# Fitting a minibinder to a DUF3859 domain

A tryptophan sits in a loop of the target, a DUF3859 domain-containing protein from Bacteroidia, offering its broad indole ring to a binding partner. Nearby lie a strand edge, more aromatic side chains and several acidic ones.

Target sequence: MPKNKPKIELYSYGIYSKWNNTSKELPKLKEITTKIPIEPEVEFGYVLKIKGAKGQLLDYEIHHPPFKDEDGSIMPPFEGQVLIHSNDWDFFLGDTVWEPYNDKAGEWILITKLQNKEIARKKFILYIP

Starting minibinder, 63 residues: MSDEADVMLRDRDGESYFITEEQLKNFDVSDLSGYYVLLIRNGMVQRMNKEQLRKYIEALKKQ

Every structure and binding effect described here is computed rather than measured.

The starting binder pairs its fourth strand with the target's backbone at Phe92, while binder Met44, Gln46, Met48 and Tyr56 gather around that tryptophan, Trp19. Each variant is made from and compared with the reference, meaning the best design so far.

## Variant 1

The pair p.Tyr35Thr/p.Asn49Glu comes out far behind in the prediction. In the reference, binder Tyr35 has no stable target contact and Asn49 only grazes target Trp98. The variant cannot be placed reliably, and those sparse loop contacts do not explain the loss.

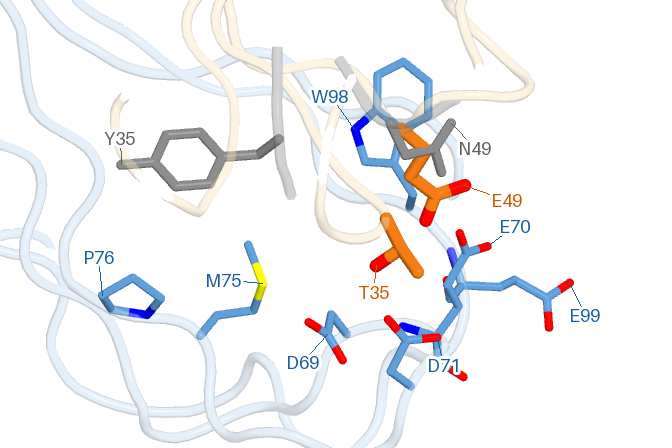
p.Tyr35Thr/p.Asn49Glu overlaid on the reference pose, with old side chains gray, new ones orange and target residues, including Met75 and Trp98, blue. In every panel, a dashed line is a polar contact in that particular model; some don't hold up in repeat predictions, and the text doesn't count them.

## Variant 2

Introducing p.Tyr35Phe/p.Met44Lys is predicted to diminish binding. Binder Met44 nestles among target Trp19, Leu26, Pro27 and Phe92, where a lysine's charge would plausibly be costly to bury. No dependable pose emerges, however, and the mutation at binder position 35 may contribute.

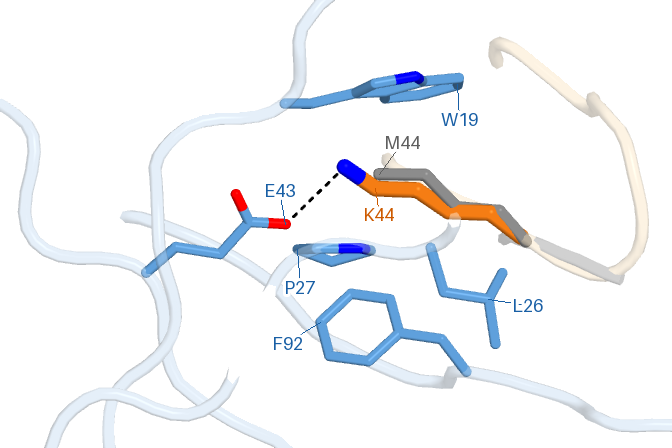
p.Met44Lys beside target Trp19, Leu26, Pro27 and Phe92.

## Variant 3

With p.Val45Lys/p.Lys55Ala, the design falls far behind in the prediction. Binder Val45 rests against target Tyr60, Phe91 and Leu93, whereas binder Lys55, in the second helix, merely brushes target Asn21. Putting a charge into the hydrophobic patch seems the likelier cause, although the mutations are not separated and the new pose is uncertain.

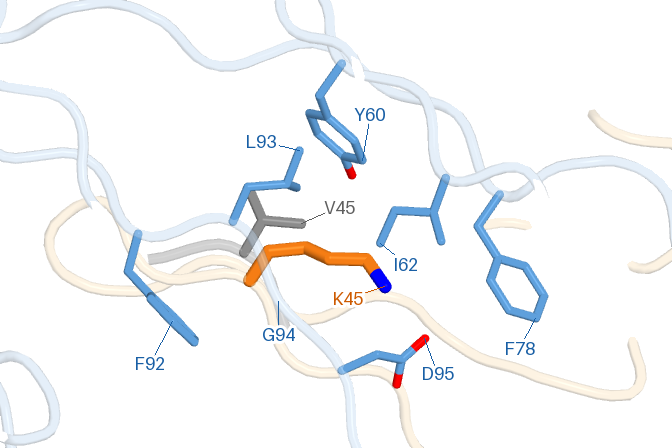
p.Val45Lys with target Tyr60, Phe92 and Leu93.

## Variant 4

On its own, p.Glu21Val is predicted to diminish binding. Glu21, in the binder's first helix, forms a salt bridge with target Lys24. Valine cannot supply that charge, which may explain the result, though there is no trustworthy pose to inspect. The starting design remains the reference.

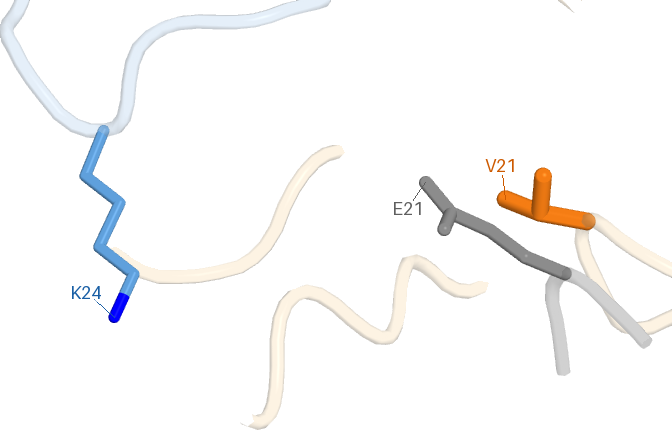
p.Glu21Val near target Lys24.

## Variant 5

The pair p.Leu39Phe/p.Arg47Tyr comes out ahead in the prediction and becomes the reference. On the binder's third strand, Phe39 reaches target Trp19, where leucine had no lasting contact. Binder Tyr47 gives up arginine's contact with target Phe67 and its salt bridge to Asp95, keeps Phe78, and adds Met75 and Trp98.

Elsewhere, binder Arg10 gains a salt bridge to target Glu79, while binder Glu21 and Tyr56 lose target Lys24 and Trp19, respectively. The new aromatic packing probably outweighs the losses, but neither mutation can take sole credit.

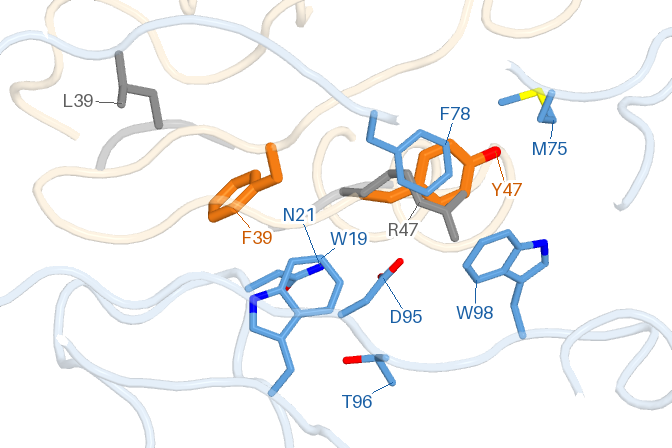
p.Leu39Phe/p.Arg47Tyr among target Trp19, Met75, Phe78 and Trp98.

## Variant 6

Next, p.Met44Tyr is predicted to boost binding, and it is carried forward. Tyrosine retains methionine's contacts with target Trp19, Pro27 and Phe92, picks up Leu26, and hydrogen-bonds to Glu43. It appears to suit a hydrophobic pocket with a polar rim: the ring fills the space and the hydroxyl meets the carboxylate.

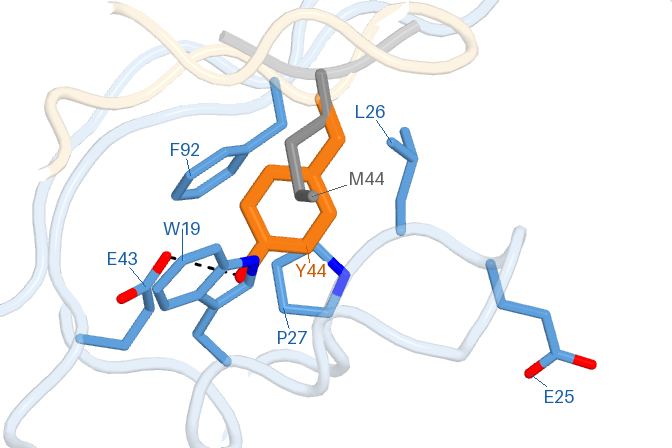
p.Met44Tyr with target Trp19, Leu26, Pro27, Glu43 and Phe92.

## Variant 7

Combining p.Tyr35Leu/p.Tyr56Thr is predicted to diminish binding sharply. Binder Tyr56 lies against target Asn21 in the reference, Tyr35 still lacks a steady partner, and the variant has no reliable placement. Every variant replacing Tyr35 has fallen behind, hinting at a role in the binder's own fold, but each carries a second mutation.

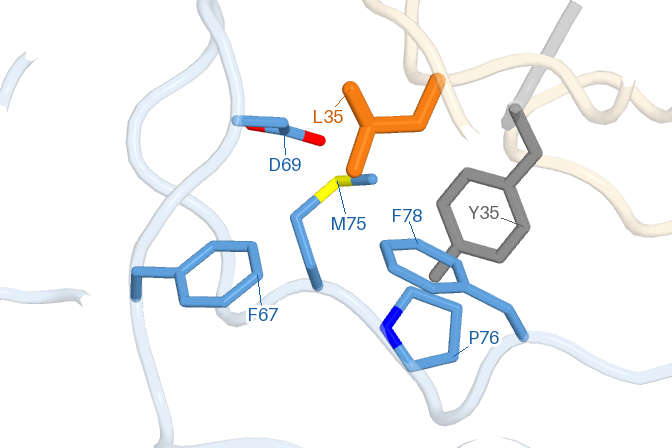
p.Tyr35Leu overlaid on the reference pose near target Phe67, Met75 and Phe78.

## Variant 8

In the prediction, p.Phe27Tyr/p.Leu38His comes out ahead, giving a new reference. Binder His38 preserves leucine's packing against target Tyr60 and Phe78, adds Glu79, and hydrogen-bonds to Tyr60. Nearby, binder Tyr36 trades target Phe78 and Glu79 for Met75. Binder position 27 has no consistent target contact either way, so histidine's ability to both pack and hydrogen-bond is the likelier, though unproven, explanation.

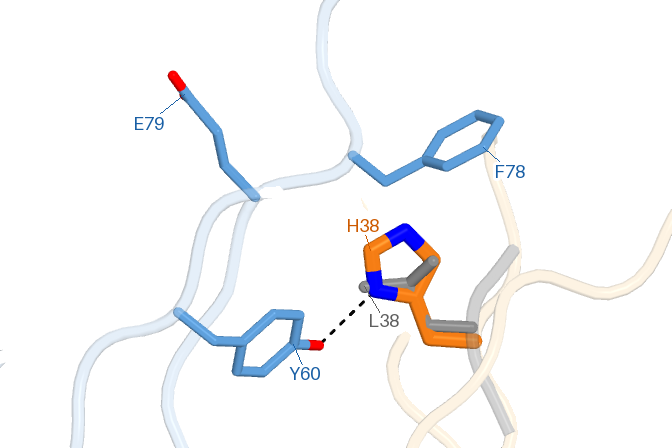
p.Leu38His beside target Tyr60, Phe78 and Glu79.

## Variant 9

The mutation p.Arg10Asn leaves predicted binding about level and is not kept. On the binder's first strand, arginine's packing and salt bridge with target Glu79 give way to a hydrogen bond to that residue's backbone. Binder Gln52 also gains one to the backbone of target Thr96, so the exchanges may balance.

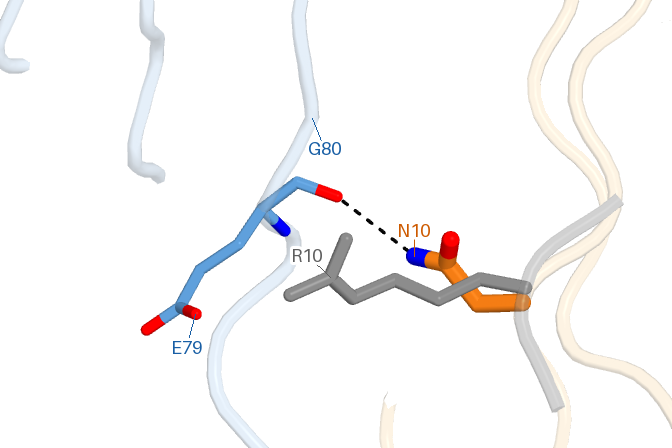
p.Arg10Asn next to target Glu79 and Gly80.

## Variant 10

On its own, p.Gln46Arg is predicted to boost binding, and it joins the reference. Arginine keeps glutamine's contact with target Trp19 and hydrogen bond to Thr96, then adds salt bridges to Glu43 and Asp95. Its long chain and positive tip seem well matched to a ring flanked by acids. Next door, binder Tyr47 gains a backbone hydrogen bond to target Asp95 and loses touch with Met75.

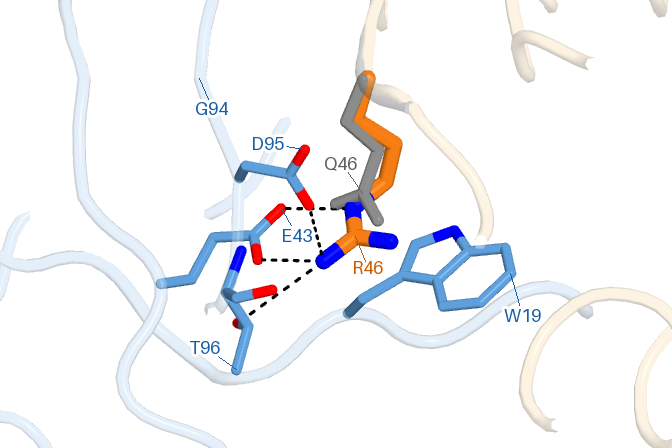
p.Gln46Arg among target Trp19, Glu43, Asp95 and Thr96.

## Variant 11

The double mutation p.Tyr44Leu/p.Arg46Met comes out behind in the prediction. Both new side chains preserve much of the packing, including that on target Trp19, but the hydrogen bonds and salt bridges to target Glu43, Asp95 and Thr96 disappear. Hydrophobic contact alone seems a poorer fit here, although several contacts near the binder's N-terminus vanish too.

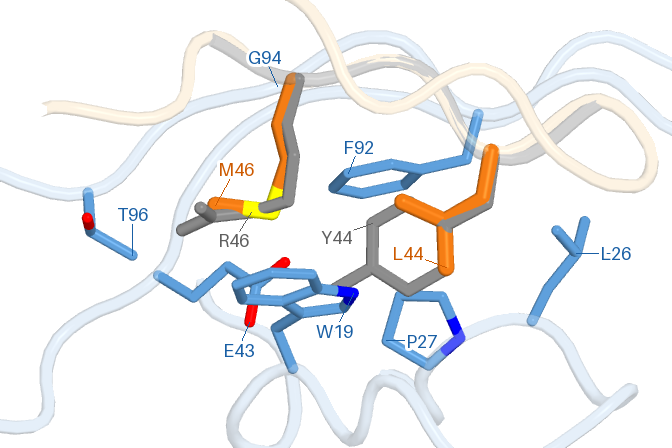
p.Tyr44Leu/p.Arg46Met with target Trp19, Glu43, Phe92 and Thr96.

## Variant 12

With p.Tyr47Phe, the prediction is essentially unchanged, so tyrosine stays. Phenylalanine still lies against target Phe78 and Trp98, though the backbone hydrogen bond to Asp95 is lost. The ring apparently matters more than the hydroxyl.

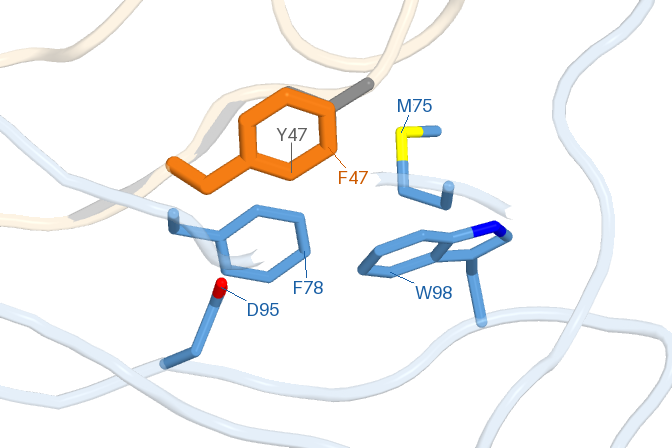
p.Tyr47Phe beside target Phe78, Asp95 and Trp98.

## Variant 13

Together, p.His38Leu/p.Arg46Asn are predicted to diminish binding greatly. Binder Leu38 now makes no steady target contact, unlike the same residue earlier. The short, neutral binder Asn46 hydrogen-bonds to target Glu43 and touches Asp95, but loses the salt bridges and the contacts with Trp19 and Thr96. Hydrogen bonds elsewhere also go, suggesting that the combined change loosens the wider interface.

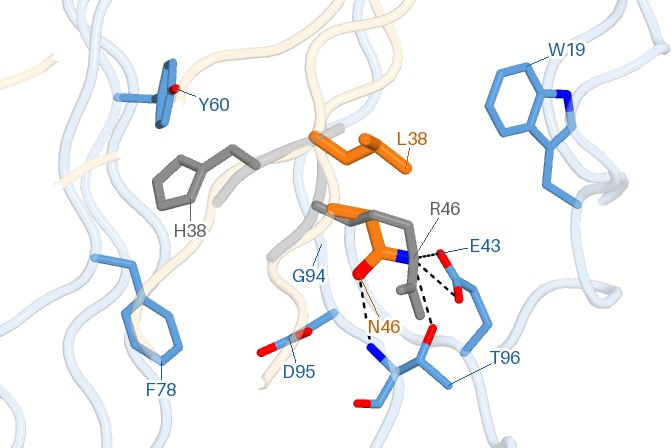
p.His38Leu/p.Arg46Asn with target Trp19, Glu43, Tyr60 and Asp95.

## Variant 14

Near the binder's N-terminus, p.Asp3Glu comes out about even in the prediction and is set aside. The backbone hydrogen bond to target His85 survives, while packing on target Leu83 is lost, as is binder Met1's contact with target Leu57. This peripheral packing seems to count for little.

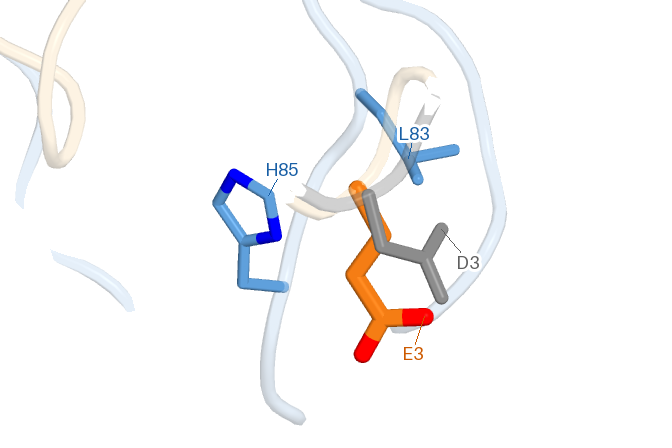
p.Asp3Glu near target Leu83 and His85.

## Variant 15

Introducing p.Phe39Tyr makes little difference to predicted binding, and the reference keeps phenylalanine. Either ring contacts target Trp19 and Asn21. The added hydroxyl finds no hydrogen-bond partner on the target, and the loss of some polar contacts elsewhere has no evident net cost.

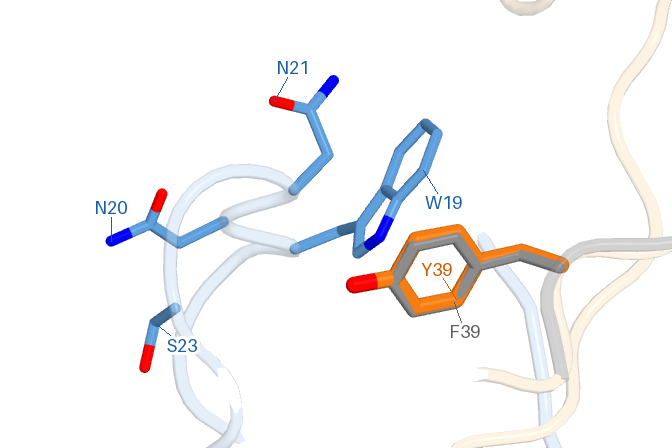
p.Phe39Tyr beside target Trp19 and Asn21.

## Variant 16

The mutation p.Val45Phe comes out far behind in the prediction. The backbone hydrogen bonds to target Phe92 and Gly94 persist, as does packing on Tyr60 and Phe91, but the ring leaves Leu93 for Val82 and Trp89. Binder Ile40 loses target Val82, and other contacts shift. The larger side chain probably crowds a space that valine already fits.

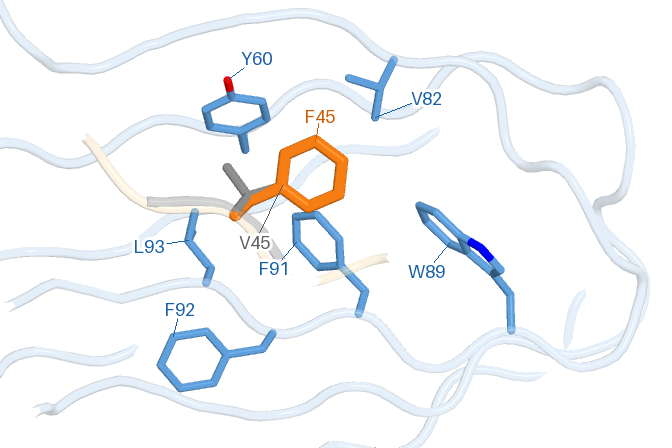
p.Val45Phe among target Tyr60, Val82, Trp89, Phe91 and Leu93.

## The resulting design

The best design is variant 10, which carries p.Phe27Tyr/p.Leu38His/p.Leu39Phe/p.Met44Tyr/p.Gln46Arg/p.Arg47Tyr. It comes out far ahead of the start in the prediction, with a confidently modelled interface.

Final sequence: MSDEADVMLRDRDGESYFITEEQLKNYDVSDLSGYYVHFIRNGYVRYMNKEQLRKYIEALKKQ

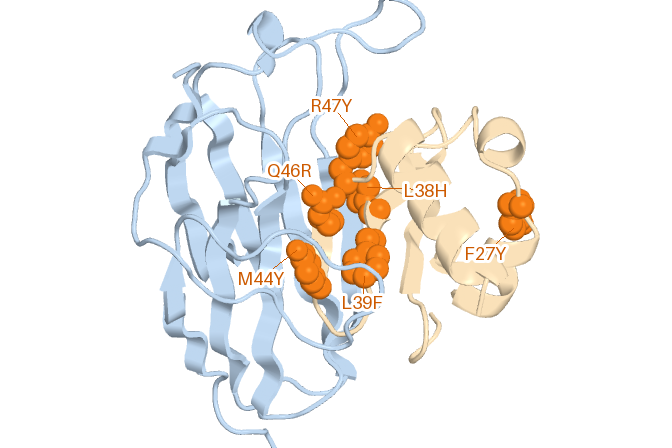
The final complex, with the target pale blue, the binder pale orange and side chains that differ from the start as orange spheres.

## What this target wants

The predictions favor a binder strand paired with the target backbone at Phe92 and Gly94, with binder positions 44 to 47 at the heart of the interface. Side chains alternate along a strand, so these positions meet two different surfaces.

On one face, binder Tyr44 and Arg46 combine packing on target Trp19 with polar bonds to the target's acids, Glu43 for both and Asp95 for arginine. Phenylalanine or tyrosine at binder position 39 adds to the cover of that tryptophan. On the other face, the predictions favor a compact valine at binder position 45 and either phenylalanine or tyrosine at 47, against target Phe78 and Trp98. Binder His38 appears to help by engaging target Tyr60.

The predictions argue against a bulky ring at binder position 45. Less certainly, because the evidence comes from paired mutations, they disfavor lysine at 44 or 45, removing the polar tips at 44 and 46, and replacing Tyr35. Binder Glu21 is also worth keeping over valine, even though its salt bridge is absent from the final model.